The target is a possible uridine kinase, or one domain of it: MDLGLILKWTEEKRKEQSLLIIGIDGCGGAGKSTLANKIKSNFSTVTIVHMDDFYLPSAKIVNENPTNKSIGADFDWKRLLKEVLNPISNGLEGRYKRYDWEKDSLVGSHIVPAGGIVIIEGVYATRQELARMYDLKIWVNCPRETRIKRGIARDGEAARDMWENNWMVAEDMYVESHKPHEFADFIIDGTNNEITNK

The starting binder is a 122-residue nanobody: QVQLVESGGGLVQAGGSLRLSCAASGFSVDDYSMAWFRRAPGKEREFVAAISSYGGRRFYTDSVKGRFTISRDHAKNTVSLQMNSLRPEDTAVYYCAAEEWTEDEDEPTYYWGQGTRVTVSA

Modelled complex:
């Protein structure tokens, strides 16, 4: 599967519908944002919503081993559903605040139109509870070693413990439990995106 | 020329607070992961806190969580460490560091300051 098939499907489908909701899922560091931006560059009226904007502030994080938490517990998928996916699927604007990692709080105000192409990008985006909301589900595949290298290069060496012992553990549980790659309409190799885009 | 200059160290009683500052020149603190390390007498340098360049994510060693806060000031090009509820075991020379990565490297390049001494009396 490659980008060309996704672009062709999207071009044809948008002639049939005023709103297309695309989910781009994958473990952290897989290349999801690169894919989302490539799709956006090929169409007008594209809105990208990032799952990272729905991370919980630290005061709301349950301080337990990820193996003892529900799937994707640190991401507020219910807020994504309530503030974005449900409104736009009913012809209403979505409106949400972003989690600001530096401020550790929800900030700003962002509008999602109930039209054009809306991309939900990030790990857990196509979790089973949300899967029905998407016209297209994409899984971005990438080897663990590449994903951790990308994550550490972006977040710094100090992030290694959090990546290896928290976020990636939670992601592994997600993949095992929800099997998002098995329910995706397309699987994209995220390894090459970093090489070709540098 | 990359340069980091720490300030704000000193003598403080246990339970007290200090604010360390790190002035950067030759680069923007927004472009690098910035960190604080410390070296206690007779011990090796250890990680204390970091703030990532991407997204401003903050990380702390367990012994300082809830007591120390790292921050940066984009306009002043500085990184700070607010240290509250200080304990005698926090006594160390504190170093500011900038972490430079390329995707092809297995380890970062660190740029170090000269250090500022913090002494916490019982």

The site centers on target residues Lys149 to Trp167, a mostly helical stretch that turns at Gly156, together with target Asp52 and a loop carrying Trp101 and Glu102. The nanobody's CDR2 faces that loop and target Asp52 and Asp155, while its CDR3 lies near target Ile152, Ala153 and Glu157. Numbering is sequential along each chain, with no antibody scheme applied, and both chains start out with a Trp101.

Every structure and every change in binding described here is computed rather than measured. Each mutant is built on and compared with the parent, the best design so far.

We begin with p.Ser33His in CDR1, where the serine only grazes target Arg154, Asp155 and Gly156. The predicted affinity of this mutant far exceeds that of the parent. His33 rests against all three residues and hydrogen bonds to the target backbone at Ala153, Arg154 and Gly156. The ring probably fills a space that serine is too short to cross, bringing its nitrogens to the exposed end of the helix. This mutant becomes the parent.

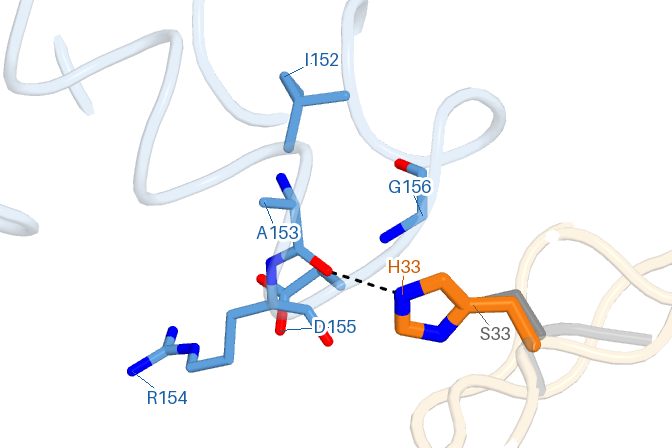
The p.Ser33His mutation beside target Ile152 to Gly156, with the old side chain in gray, the new one in orange and target residues in blue. Each close-up shows one of several predicted models, with close polar atoms joined by dashes; a bond that most other predictions lack is treated as absent in the text.

In CDR2, p.Ser52Asn + p.Gly56Ala replaces a serine lying against target Asp155 and a glycine that brushes target Trp101 and Glu102. The pair is a large loss for predicted binding. Asn52 hydrogen bonds to Asp155 and Ala56 meets Glu102, but binder Ile51 and Arg72 both lose hold of that glutamate, including the arginine's salt bridge. Added bulk may displace the loop, though either mutation could be responsible.

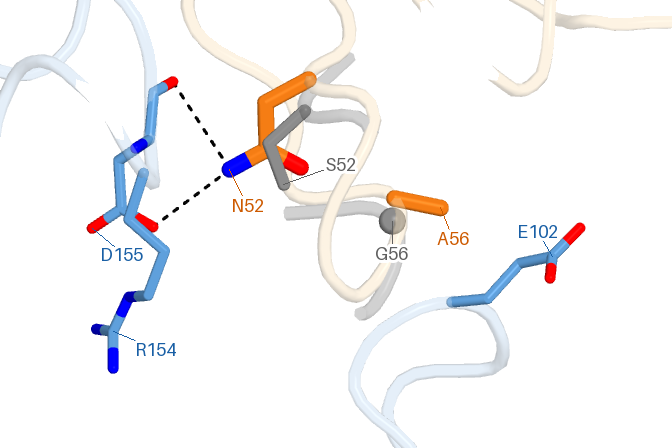
The p.Ser52Asn + p.Gly56Ala pair with target Glu102, Arg154 and Asp155.

The CDR3 mutation p.Glu105Asp shortens a side chain that scarcely reaches target Lys149. If you make this change, modelled binding stays about where it was. Asp105 keeps the same charge and the same marginal contact, so there is probably little at stake here. The parent stands.

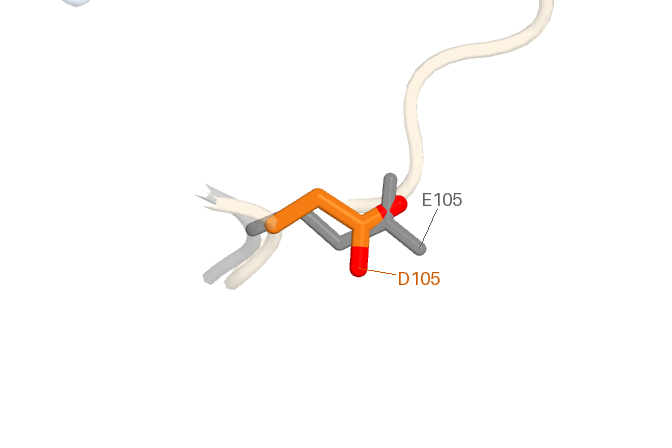
The p.Glu105Asp mutation, with no target residue close enough to draw.

Next comes p.Gly55His + p.Arg57Asp. Binder Gly55 shares a backbone hydrogen bond with target Glu102. Binder Arg57 forms salt bridges with target Asp52 and Asp155 and leans on target Trp101, but also sits near the target's positive Arg154. Scored against the target, the mutant shows essentially no change in predicted affinity and is set aside.

Asp57 loses the salt bridges but still touches the tryptophan. His55 keeps the backbone bond and contacts target Asp52 and Trp101, and binder Ser52 gains a hydrogen bond to the Asp155 backbone. These additions, with relief of the repulsion from Arg154, may offset what is lost.

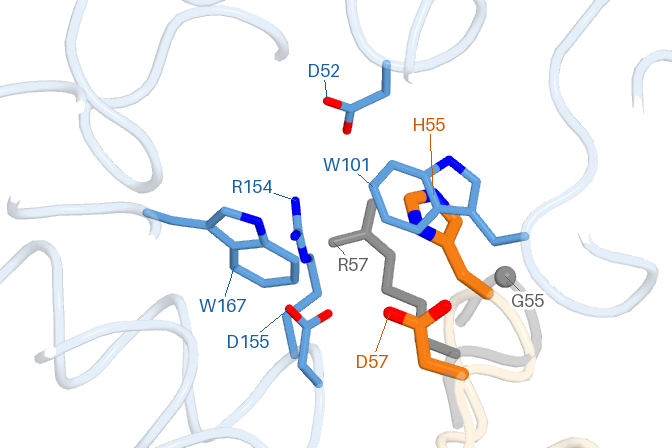
The p.Gly55His + p.Arg57Asp pair among target Asp52, Trp101, Arg154, Asp155 and Trp167.

With p.His33Tyr + p.Trp101Leu, two binder rings change: the histidine bonded to the target's helix end, and the tryptophan covering target Ile152, Ala153 and Glu157. For this mutant, predicted association is strongly disfavored relative to the parent. The complex cannot be modelled reliably, so there are no new contacts to interpret. Tyrosine may be too large for the histidine's niche, but its effect cannot be separated from the leucine's.

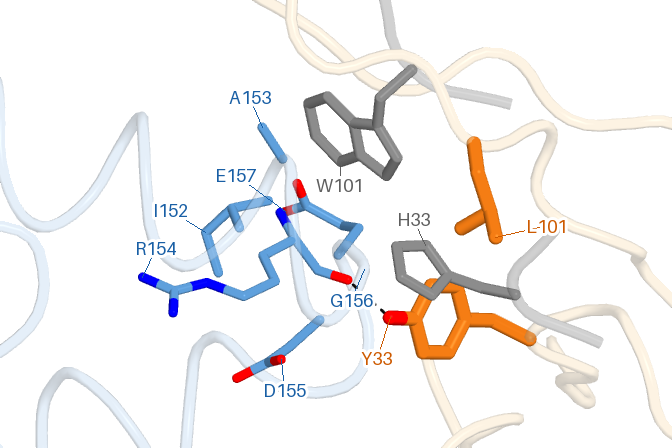
The p.His33Tyr + p.Trp101Leu pair alongside target Ile152 to Glu157.

The single mutation p.Trp101Gln swaps the same binder tryptophan, over target Ile152, Ala153 and Glu157, for a smaller polar residue. Its computed affinity roughly equals the parent's, and it is not kept. Gln101 only skims that surface, while binder Pro108 comes into contact with Glu157. A large aromatic ring appears to be dispensable here.

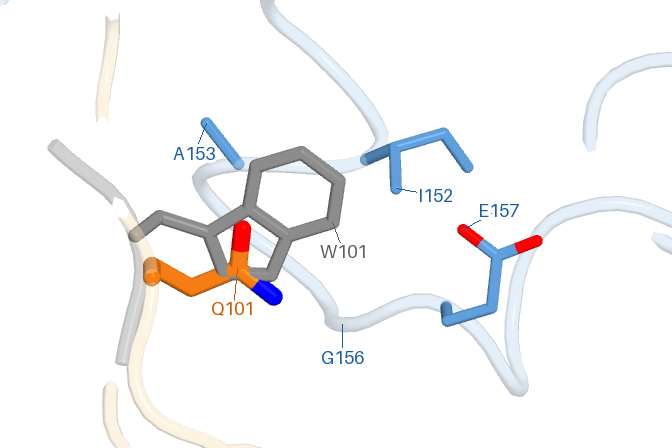
The p.Trp101Gln mutation with target Ile152, Ala153, Gly156 and Glu157.

In p.Arg57Gly, the binder gives up the side chain that pairs with target Asp52 and Asp155 and lies on target Trp101. This is a large loss for predicted binding. Gly57 has no salt bridges and hardly reaches the tryptophan, although binder Ser52 again bonds to the Asp155 backbone. Since aspartate is tolerated here alongside His55, charge is unlikely to be the whole story. Leaving target Trp101 uncovered and making the loop more flexible may matter too.

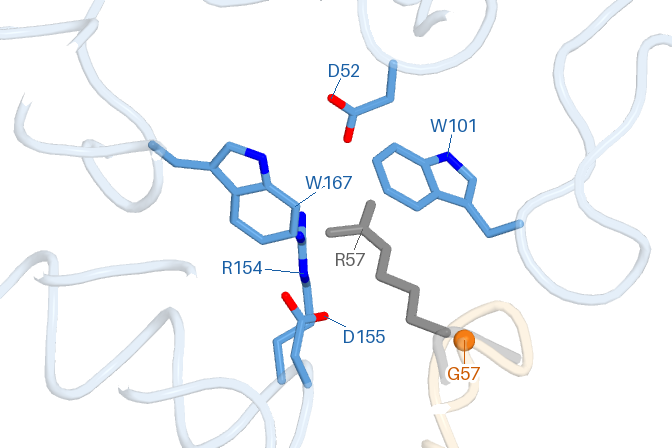
The p.Arg57Gly mutation near target Asp52, Trp101, Arg154, Asp155 and Trp167.

Back in CDR1, p.His33Glu replaces the ring that bonds to the backbone of target Ala153, Arg154 and Gly156. Make this substitution and predicted binding falls steeply. No trustworthy bound arrangement emerges, so any explanation rests on chemistry alone. Glutamate normally cannot donate hydrogen bonds to backbone carbonyls, and its charge would probably be unwelcome near target Asp155 and Glu157.

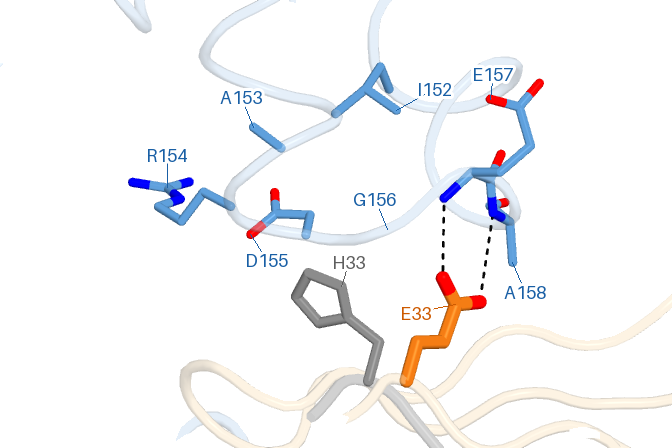
The p.His33Glu mutation beside target Ile152 to Ala158.

The mutant p.Arg57Phe + p.Asp104Glu changes the arginine spanning target Asp52, Trp101 and Asp155, along with a CDR3 aspartate at the fringe of target Lys149. Against the target, it shows a loss in computed affinity. Phe57 settles against target Met162 and Trp167, away from the arginine's partners, and Glu104 finds no lasting contact. Binder Ile51 and Arg72 also stop packing against target Glu102. The new hydrophobic contacts seem not to repay those losses, though neither mutation is tested alone.

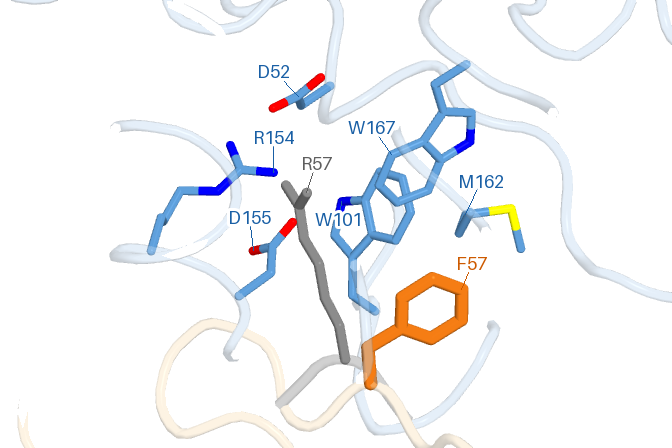
The p.Arg57Phe mutation with target Asp52, Trp101, Asp155, Met162 and Trp167.

Now consider p.Arg58Lys + p.Trp101Arg. Binder Arg58 hydrogen bonds to the backbone of target Glu102, and the binder tryptophan sits over target Ile152, Ala153 and Glu157. For the binder carrying both mutations, association is predicted to be favored over the parent.

Lys58 keeps the hydrogen bond and also nestles against Glu102. Arg101 retains the Ile152 contact and forms a salt bridge with Glu157, despite the target's nearby Arg160, and binder Phe59 picks up target Met162. Arginine plausibly suits a patch that is part hydrophobic and part acidic, but the credit belongs to the pair. Both join His33 in the parent.

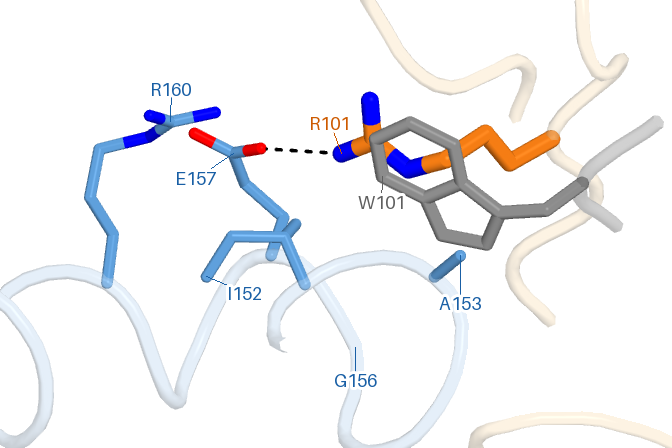
The p.Trp101Arg mutation with target Ile152, Ala153, Gly156, Glu157 and Arg160.

In p.Gly55Tyr + p.Tyr110Glu, the old glycine bonds backbone to backbone with target Glu102, and the old CDR3 tyrosine only brushes target Glu157. The predicted affinity about matches that of the parent, which stays. Tyr55 lies against target Trp101 and Arg154 but loses the backbone bond, while Glu110 has no stable partner. Elsewhere, binder Arg101 gains target Ala153 and binder Phe59 loses target Trp167. The exchanges may simply cancel.

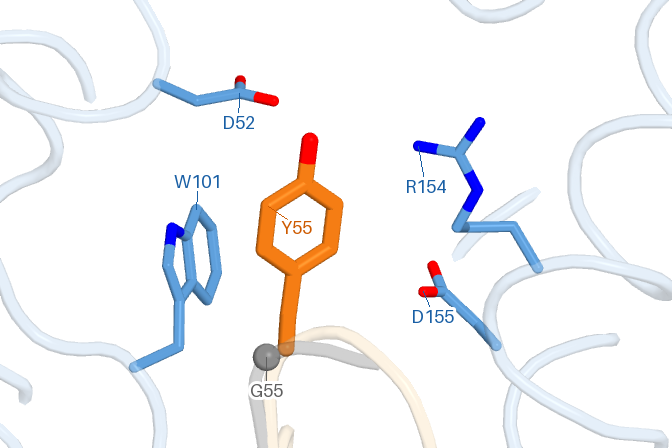
The p.Gly55Tyr mutation near target Asp52, Trp101, Arg154 and Asp155.

The mutation p.Ile51Asn puts an amide where the binder's isoleucine rests against target Glu102. It is a large loss for modelled binding. Asn51 hydrogen bonds to the glutamate and binder Gly56 adds a backbone bond to it, yet framework residue Arg72 loses both its packing and its salt bridge there. Isoleucine may hold Glu102 in position for that arginine, a role the new hydrogen bonds apparently cannot replace.

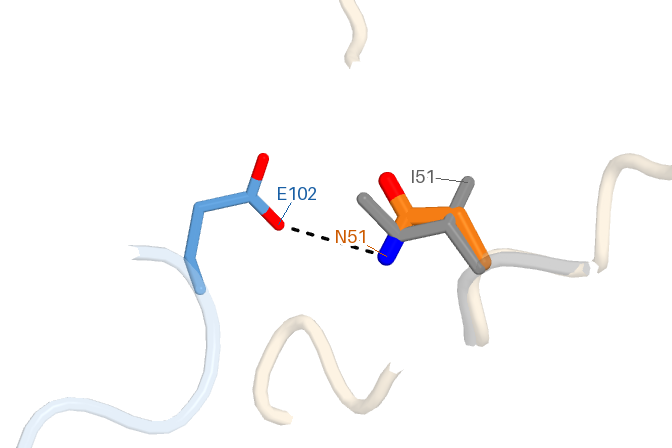
The p.Ile51Asn mutation beside target Glu102.

With p.Gly55Lys, a long basic side chain replaces the glycine whose backbone bonds to target Glu102. If you make this mutation, predicted binding goes up. Lys55 preserves that bond, lies along target Trp101 and forms a salt bridge with target Asp52. Binder Ser52 also gains its bond to the target's Asp155 backbone. Histidine and tyrosine reach the tryptophan too, so lysine's advantage may be its charged tip, though those two came with other mutations. Lys55 is carried forward.

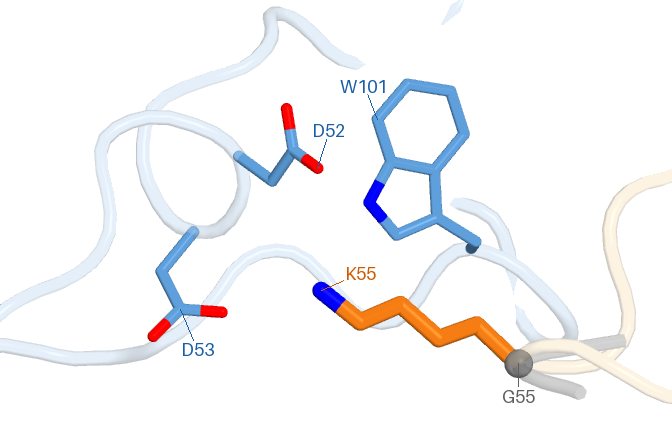
The p.Gly55Lys mutation with target Asp52, Asp53 and Trp101.

Next door, p.Gly56Leu changes the glycine that lightly touches target Trp101 and Glu102. Compared with the parent, this mutant loses predicted affinity. Leu56 presses on Glu102, but the glutamate loses its contact with binder Ile51 and its backbone bond to binder Lys55. The Ile51 contact also disappears in the mutant containing Ala56, suggesting that a side chain here crowds its neighbors.

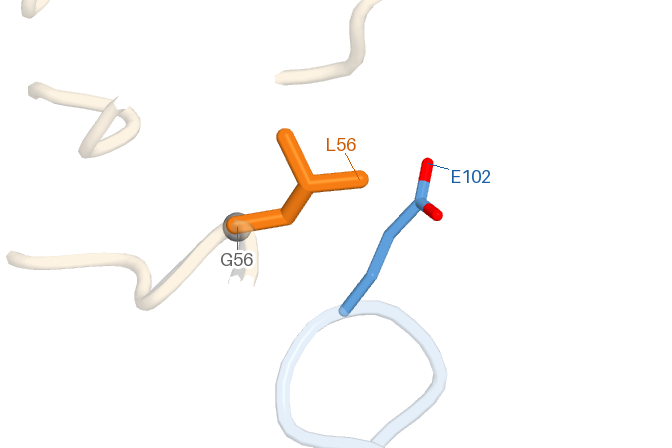
The p.Gly56Leu mutation next to target Glu102.

The CDR3 pair p.Pro108Tyr + p.Tyr110Leu replaces a proline resting on target Glu157 and a tyrosine at the edge of the same residue. Predicted association is on par with the parent, so neither is kept. Tyr108 takes over the proline's contact, and Leu110 makes no consistent one. Other CDR3 contacts shuffle around target Arg150 and Ala153, which suggests an adaptable rim of the interface.

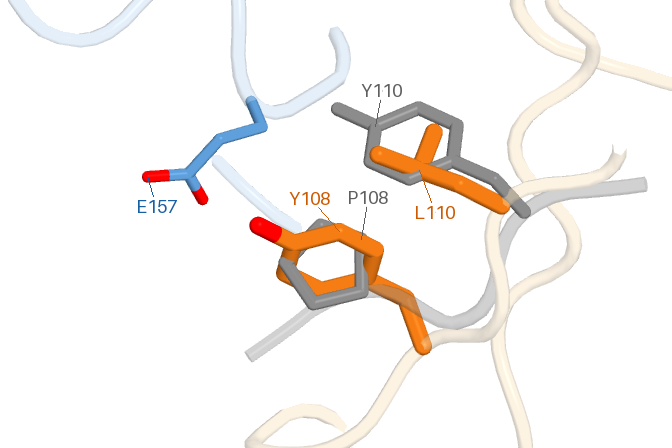
The p.Pro108Tyr + p.Tyr110Leu pair with target Glu157.

In p.Ile51His, a polar ring takes the place of the isoleucine against target Glu102. The computed affinity trails that of the parent. His51 both touches and hydrogen bonds to the glutamate, while binder Arg72 loses its packing there but keeps its salt bridge. That surviving bridge may be why the penalty is milder than with asparagine.

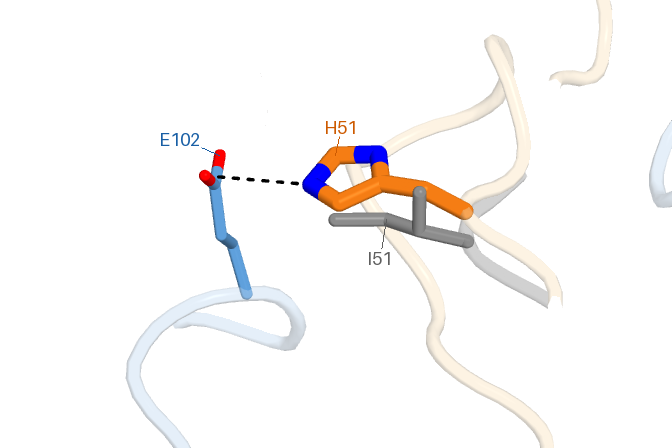
The p.Ile51His mutation beside target Glu102.

The mutation p.Glu103Ser trims a CDR3 glutamate that lies against target Arg150 and Ala153. It is predicted to be about neutral for binding, and the parent stands. Ser103 has no persistent contact, and binder Arg101 slips off target Ile152. The contacts alone do not explain why these losses cost so little.

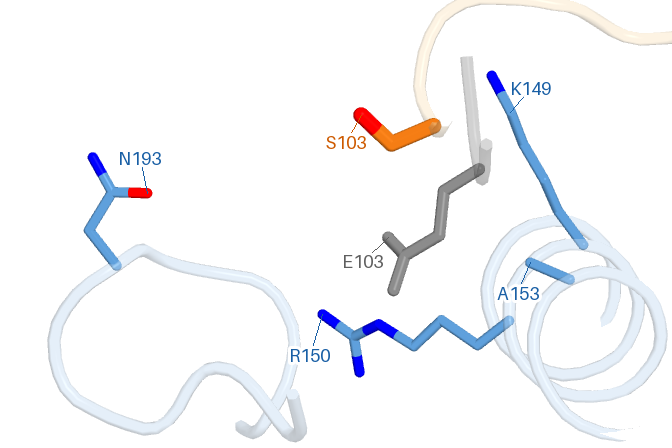
The p.Glu103Ser mutation with target Lys149, Arg150, Ala153 and Asn193.

The best design of the series is p.Ser33His + p.Gly55Lys + p.Arg58Lys + p.Trp101Arg. Its interface is modelled with confidence, and it is predicted to bind far better than the starting nanobody.

Its sequence is: QVQLVESGGGLVQAGGSLRLSCAASGFSVDDYHMAWFRRAPGKEREFVAAISSYKGRKFYTDSVKGRFTISRDHAKNTVSLQMNSLRPEDTAVYYCAAEERTEDEDEPTYYWGQGTRVTVSA

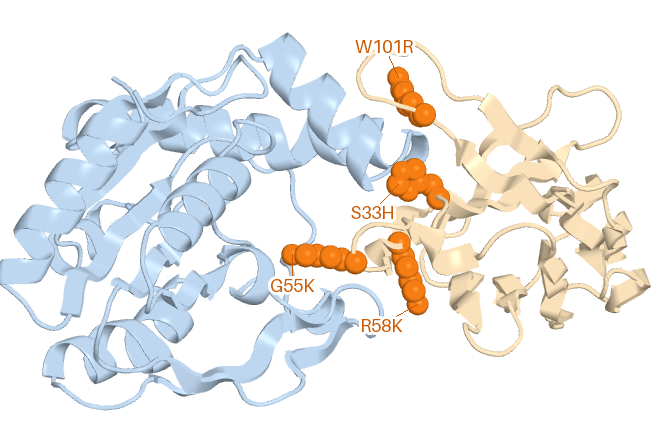
The whole final complex, with the target in pale blue, the binder in pale orange and side chains that differ from the start as orange spheres.

For this target, the predictions favor a binder that grips both the helix end at Ala153 to Gly156 and the patch formed by target Asp52, Trp101 and Glu102. At the helix end, they favor histidine at binder position 33, a compact ring that can hydrogen bond to the backbone. At the patch, they favor long basic side chains, Lys55 and Arg57, which cover the target's tryptophan while reaching its aspartates. Target Glu102 seems best served by the binder's hydrophobic Ile51, a salt bridge from Arg72 and a glycine at 56.

Lys58 and Arg101 are favored together, the latter pairing with target Glu157. Binder Phe47, Phe59 and Glu99 supply further contacts but are never varied, while positions 103, 105, 108 and 110 tolerate the substitutions tried.

The predictions argue against an acid at binder position 33, glycine at 57, polar residues at 51 and bulk at 56. Tyr33, Asn52 and Phe57 are suspect too, though each appears only in a double mutant. Around target Glu102 especially, they favor preserving the existing network over adding a hydrogen bond that disturbs it.